Target, a carboxymuconolactone decarboxylase-like domain-containing protein from a Gammaproteobacteria bacterium: MSLLRITEPDEATGELAEAYQGALDKIGFAPNGYKMFGVSIDVLNRQSSLMGLVMQHPTLSPRFSAILRLLVSKNRQCDYCVGANSSMLQNYFDVSAEQIEAFKQDIETVPLKSREKALLIFVLKATEDTQSTTAADIEALRNQGWADHEILDAMYQGAQQVAADMLFNTFQVKND

Starting antibody Fv, with heavy (HC) and light (LC) chains each numbered sequentially: VH: EVQLVESGGGLVQPGGSLRLSCAASGFSIREYSVHWVRQAPGKGLEWVASILAEMRSTSYADSVKGRFTISADTSKNTAYLQMNSLRAEDTAVYYCARFLYWIFRYWGQGTLVTVSS VL: DIQMTQSPSSLSASVGDRVTITCRASQSIGFFLAWYQQKPGKAPKLLIYSADELKSGVPSRFSGSRSGTDFTLTISSLQPEDFATYYCQQTKSYPNTFGQGTKVEIK

Predicted structure:
């Protein structure tokens, strides 16, 4: 499953068992990435808290966030994360495998509103090269109606996904 | 394609027992949860029970705790609902459903259980 | 348990009418709400997920919205095939409770 030794869900006790039950309650299975984070309960709790904020964000839709995570992970060559977010897009958001392959090749085909696409493109540019961003980039997003805190929140999701991709690749987490 | 097929419904007397089956295809019930949802005649939907075999995790609605037991045979990819101490209010169509990513996207056709003397 | 209070229990409407159905959750559930359509003798069909996302193939006359713990299903111009019973469901925590249903009948 990974280079790290994980505690299997049926062997977990205490706070870890409660965290595994939380995944079952929300999504109906225990992803391998969740099991890898569970090697350290503090890491798992932080990742779970982040997903909670993402899913309840008042203006950044869960569809936007899943596509953002997928494309950041594609650029970071994290097959696990690309697969996990593809599964969510297909099973929850009715985004077909064909649509996913299309927007992986051409961002303009992404099934998002124009202003969401602009924010996504900014996050992808920034996560690939943080030194490339300019004041004009931010002003363009403001002209699309994005508040500064929303821009920060979207970039935060991108940055956190880069960190997660590093962990999954470092510990060779296998696909679900 | 994901498919769920219920069977085992029928007429049973109060206090009796009945076992329902949910044969699943297109996904593994070992790794993904399976749920039972029921609907009494002319009434709304009520979630009944769930199982995730990989985690040895089962959950029950308060209305059925202690009387119903959900189980799985992963070699047959089939979930079961053992219903004991049946009451007239357990009369319903019982649906098997797949819960994945916060929704019940796939439902079986349902099987009718009638509890009547 | 999270209670879902759905209203009205039934309504009568004519083809072309705007129909609004509401659900209130007893506590915060975020976007974790789905709407189902059910016709007599059939299993429920998913209509809207994540409070406001339309399932593929669902007509655009259907929409969902959220304000705090209040959730609304709207049919902007009722069609003959829309006469059915509609259910909301919270999906945040077990048990994943349903609203009582709203039967939409022809006037």

Nothing here is measured: all structures and outcomes are computational predictions.

## Variant 1: HC M55A and LC F31Y

Would HC M55A with LC F31Y be considered an affinity-maturing change?

Result: Yes, predicted affinity rises greatly. The starting design has no reliable placement on the target, but this variant does. LC Y31, in CDR-L1, rests against target P62, while HC A55, in CDR-H2, only grazes target P9, D10 and Y20. Aromatic rings suit proline surfaces, but the old phenylalanine has a ring too, and neither edit can be credited alone. This variant becomes the parent, the best design so far, on which further edits are made.

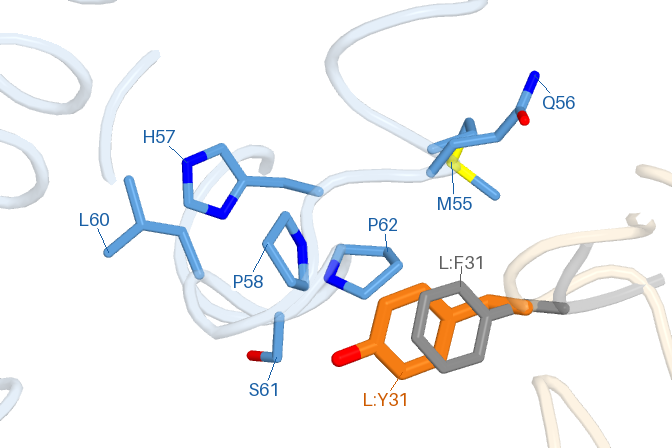
LC F31Y near target M55 to P58 and L60 to P62, with the old side chain gray, the new one orange and target residues blue. In every panel, a dashed line is a polar contact in that particular model; the text goes by what most predictions agree on, which may be fewer bonds.

## Variant 2: HC S33Q

What's the verdict on HC S33Q?

Result: Neutral, with predicted binding about unchanged. In CDR-H1, serine and glutamine both touch target G28 and share a backbone hydrogen bond with it. Glutamine also reaches target L24, and HC F99 picks up target I27. However, HC L52 loses target F29 and LC Y49 loses its bond to target Y92, so gains and losses may cancel. The parent stays.

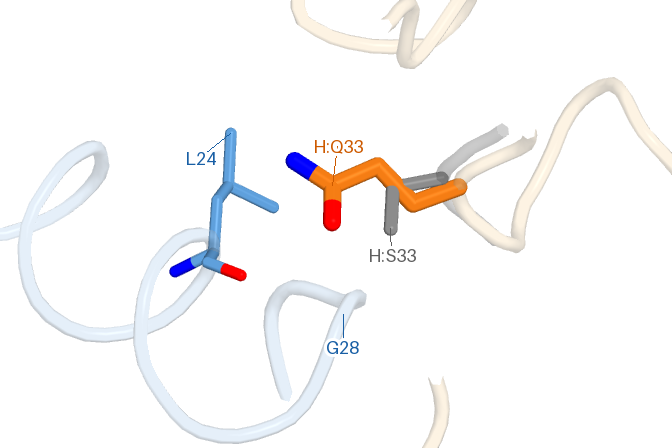
HC S33Q beside target L24 and G28.

## Variant 3: HC E31R

Is it true that HC E31R would leave binding to the target unaffected?

Result: No, binding is predicted to rise. The CDR-H1 glutamate only skims the target's G28 to A30 loop. Arginine hydrogen-bonds to the backbone of target A30 and forms a salt bridge with target D176, though it also nears the positive target K35. Elsewhere, HC F99 gains target I27 and LC Y49 loses its bond to target Y92. The longer, positive side chain may help by reaching new partners. The edit is carried forward.

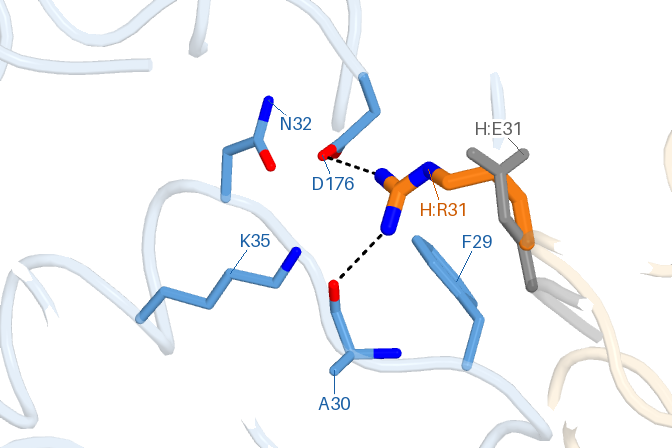
HC E31R among target F29, A30, N32, K35 and D176.

## Variant 4: LC N96F

Is LC N96F bad news for binding?

Result: No, the prediction is good news. The CDR-L3 asparagine only brushes target D25, and phenylalanine has no lasting target contact, so the benefit is probably indirect. HC L52 now meets target G28, HC S57 hydrogen-bonds to target D25, and HC W102 reaches target M51. HC R31 loses its hydrogen bond and salt bridge, along with its closeness to target K35, so those bonds appear dispensable. The edit joins the parent.

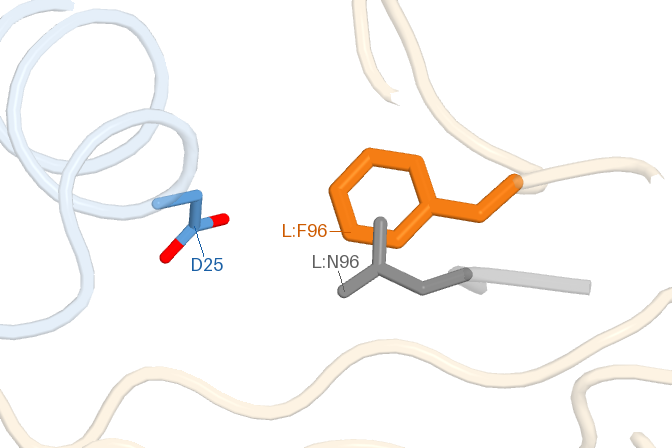
LC N96F with target D25.

## Variant 5: HC R31V and HC F99A

Is the HC R31V plus HC F99A variant predicted to be the better binder?

Result: No, it is predicted to be far worse, and can no longer be placed reliably. In the parent, HC R31 touches the target only lightly, whereas HC F99 in CDR-H3 lies against target K26 and I27. Losing that large ring is a plausible cause, but the pair does not separate the edits. Both are dropped.

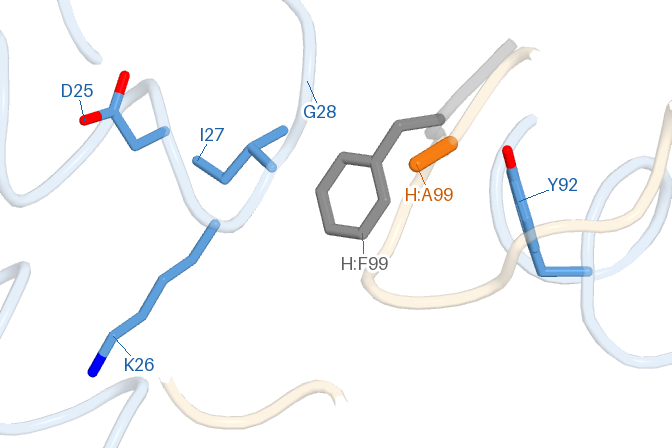
HC F99A near target D25 to G28 and Y92.

## Variant 6: LC Y31H and LC F32P

Would LC Y31H with LC F32P count as affinity maturation?

Result: Yes, modelled affinity improves. Like tyrosine, LC H31 bonds backbone to backbone with target M55 and contacts target M55 and P62. It gives up target S61 but adds a hydrogen bond to the backbone of target H57. LC P32 keeps the contact phenylalanine had with target M55, and LC Y49 gains a bond to target D94. Histidine's polar ring may suit the exposed backbone, and proline may stiffen CDR-L1, though their shares are unknown. Both are carried forward.

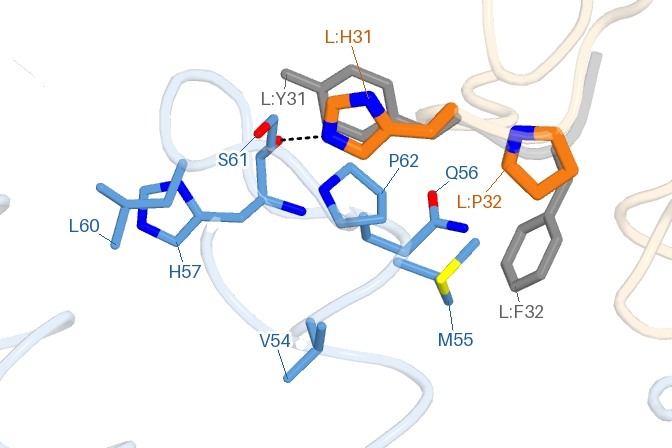
LC Y31H and LC F32P beside target V54 to H57 and L60 to P62.

## Variant 7: HC R105Y

How does HC R105Y fare?

Result: Unfavourably, with weaker predicted binding. This CDR-H3 arginine hydrogen-bonds to the backbone of target N91 and Y92, near a helix end, and forms a salt bridge with target D94. Tyrosine merely leans on target Y92, and HC F99 loses target I27. Exposed carbonyls and an aspartate probably favor a positive side chain. The parent keeps arginine.

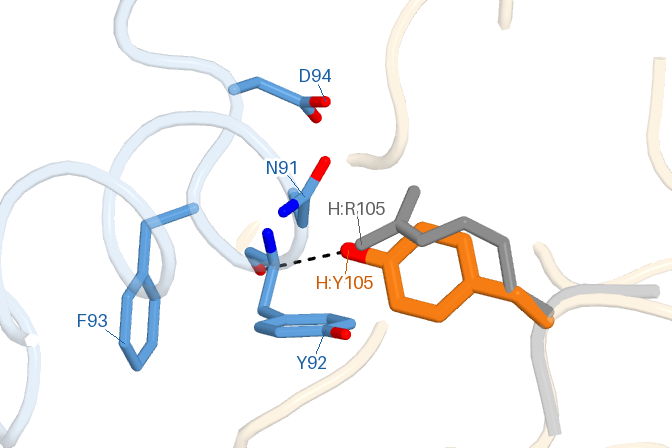
HC R105Y next to target N91 to D94.

## Variant 8: HC F99T

Would HC F99T leave binding unaffected?

Result: No, predicted binding drops sharply. Phenylalanine covers target K26, I27 and G28, while threonine holds no consistent contact. HC W102 also loses target M88 and Y92, and LC R66 loses its bond to target H57. This single edit suggests that the ring both fills space and steadies the wider interface. The edit is discarded.

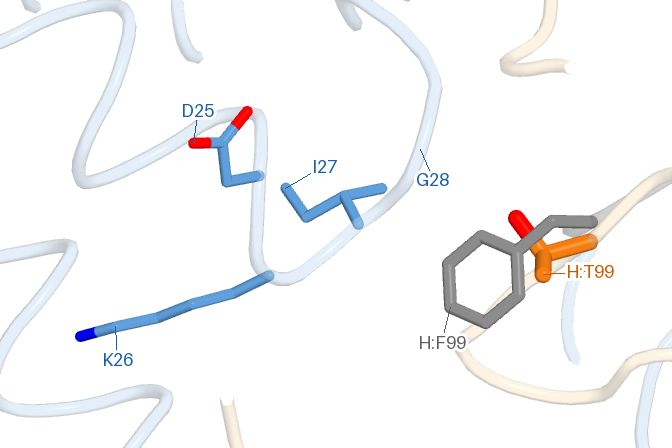
HC F99T facing target D25 to G28.

## Variant 9: HC R105K and LC S56G

Is HC R105K with LC S56G bad news for binding?

Result: No, the prediction is neither good nor bad. Lysine retains the salt bridge with target D94, though not arginine's bonds to the target backbone. In CDR-L2, glycine keeps the backbone hydrogen bond to target D94 but loses serine's close fit against it. LC Y49 also loses its bond to target D94, and LC S50 leaves target Y92. Tolerance of these losses suggests that charge is what matters most at HC 105. The parent is unchanged.

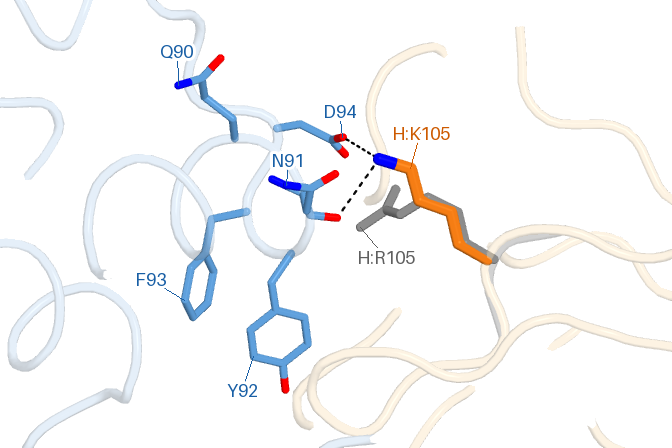
HC R105K next to target Q90 to D94.

## Variant 10: HC F99D

Is the HC F99D variant predicted to be the better binder?

Result: No, it is predicted to be far worse, with no dependable binding arrangement. Aspartate replaces the ring that covers target K26 to G28. Although target K26 is positive, this spot seems to need nonpolar bulk, which alanine and threonine also lack. Phenylalanine stays.

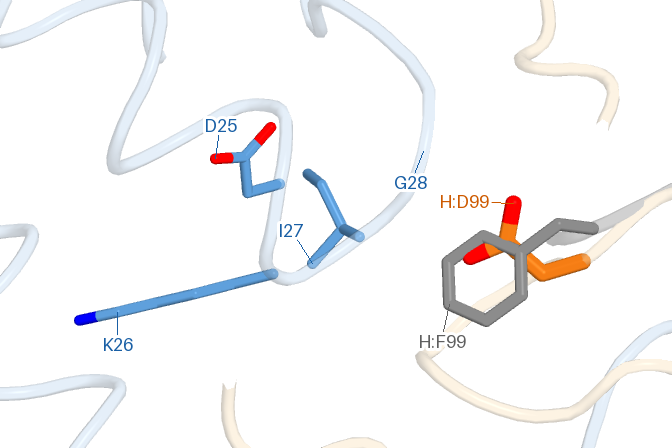
HC F99D facing target D25 to G28.

## Variant 11: LC H31N and LC K92L

Would LC H31N with LC K92L mature affinity?

Result: No, predicted affinity stays about flat. Asparagine preserves histidine's bonds to the backbone of target M55 and H57 and its contact with target P62, trading the snug fit against target M55 for further hydrogen bonding. In CDR-L3, leucine touches target Q56 as lysine does. Each replacement seems to do much the same job as before, and neither is adopted.

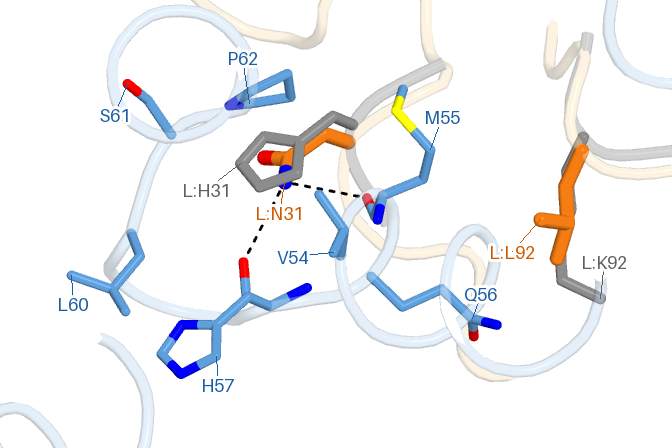
LC H31N and LC K92L with target V54 to H57 and L60 to P62.

## Variant 12: HC Y101G and HC R105L

What's the verdict on HC Y101G with HC R105L?

Result: Very unfavourable, with much weaker predicted binding. HC Y101 in CDR-H3 nestles among target F29, M88, N91 and Y92 and bonds backbone to backbone with target I27. Glycine only grazes target I27 and Y92. Leucine at HC 105 loses arginine's hydrogen bonds and salt bridge, just brushing target N91. HC F99, L100 and W102 also shed contacts, and gains at HC R31, E54 and R56 do not compensate. Lost bulk and lost charge could both contribute. Neither edit is kept.

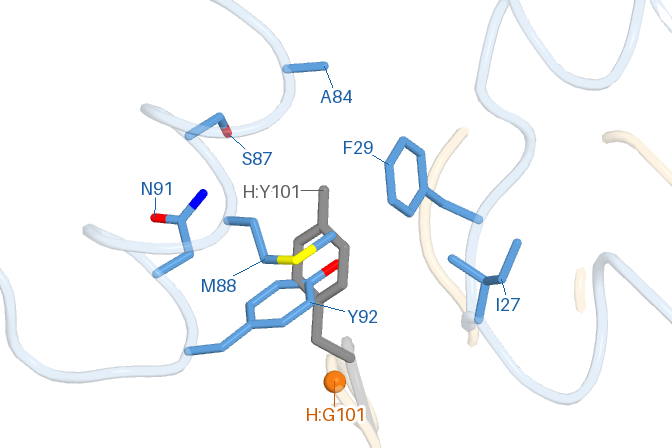
HC Y101G among target I27, F29, A84, S87, M88, N91 and Y92.

## Variant 13: LC S28E

Is it true that LC S28E would leave binding unaffected?

Result: Yes, it is essentially unaffected in the prediction. The CDR-L1 serine makes only glancing contact with target Q56, and glutamate finds no stable partner. The position appears peripheral, and the parent stands.

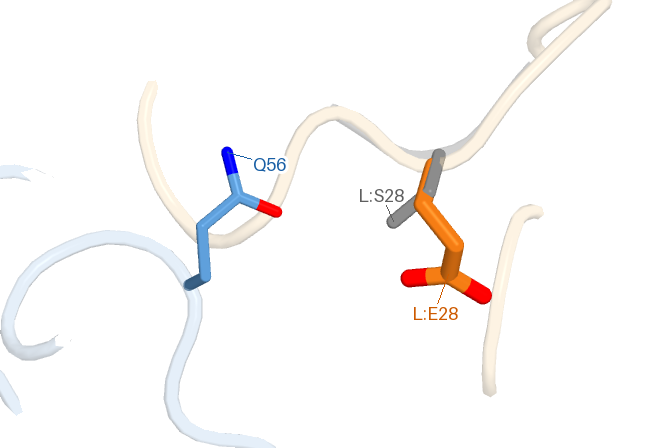
LC S28E near target Q56.

## Variant 14: LC I29G and LC L54Y

Is LC I29G with LC L54Y bad news for binding?

Result: Yes, predicted binding weakens. The backbone of LC I29 hydrogen-bonds to target Q56, and glycine loses this bond, perhaps by loosening CDR-L1. In CDR-L2, LC L54 only skims target D94, and tyrosine makes no persistent contact. HC R31 regains its bonds, but HC L52 and S57 lose their hold on the target. The edits' separate effects are unknown, and both are dropped.

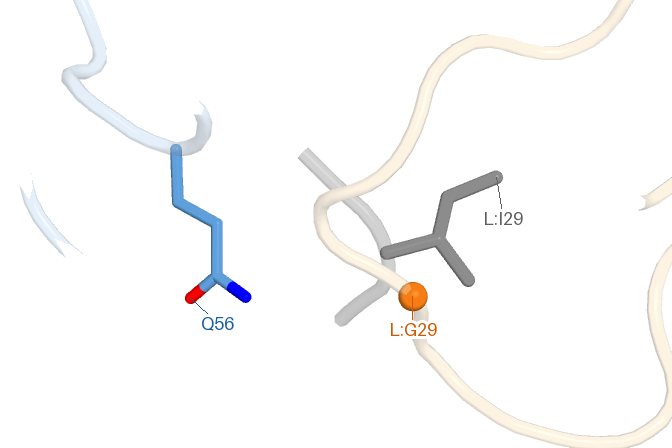
LC I29G near target Q56.

## The final design

The best design is variant 6, with a confidently modelled interface and far better predicted binding than the start. It carries HC E31R, HC M55A, LC F31H (by way of tyrosine), LC F32P and LC N96F.

Final sequence: VH: EVQLVESGGGLVQPGGSLRLSCAASGFSIRRYSVHWVRQAPGKGLEWVASILAEARSTSYADSVKGRFTISADTSKNTAYLQMNSLRAEDTAVYYCARFLYWIFRYWGQGTLVTVSS VL: DIQMTQSPSSLSASVGDRVTITCRASQSIGHPLAWYQQKPGKAPKLLIYSADELKSGVPSRFSGSRSGTDFTLTISSLQPEDFATYYCQQTKSYPFTFGQGTKVEIK

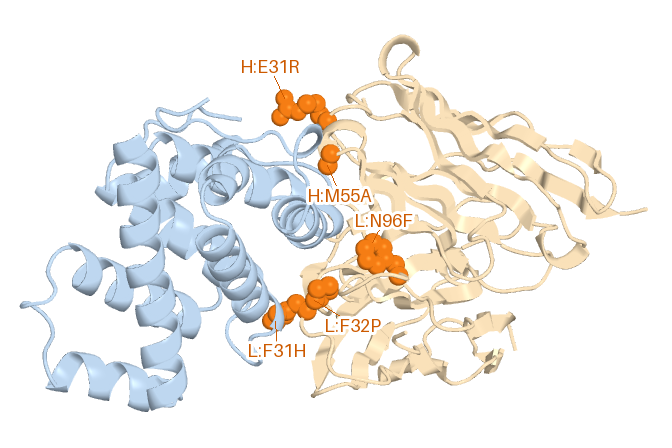
The whole final complex, with the target pale blue, the binder pale orange and side chains that differ from the start as orange spheres.

## What this target wants

The predictions favor a bulky, largely aromatic CDR-H3. The clearest case is HC F99 against target K26 to G28. Beside it, HC Y101 and W102 cover a nonpolar surface formed by target F29, M51, M55, M88 and Y92, although neither is edited alone. HC 105 appears to need a positive charge for target D94, from arginine or lysine.

On the light chain, the predictions favor a CDR-L1 that hydrogen-bonds along target M55 to H57, with LC I29 retained, histidine or asparagine at LC 31, and proline at LC 32. They also favor arginine over glutamate at HC 31 and phenylalanine over asparagine at LC 96, though neither holds a firm target contact in the final model. HC 33 and LC 28, 56 and 92 tolerate the replacements tried.

The predictions argue against small or polar residues at HC 99, uncharged residues at HC 105 and, less certainly because those edits come in pairs, glycine at HC 101 or LC 29.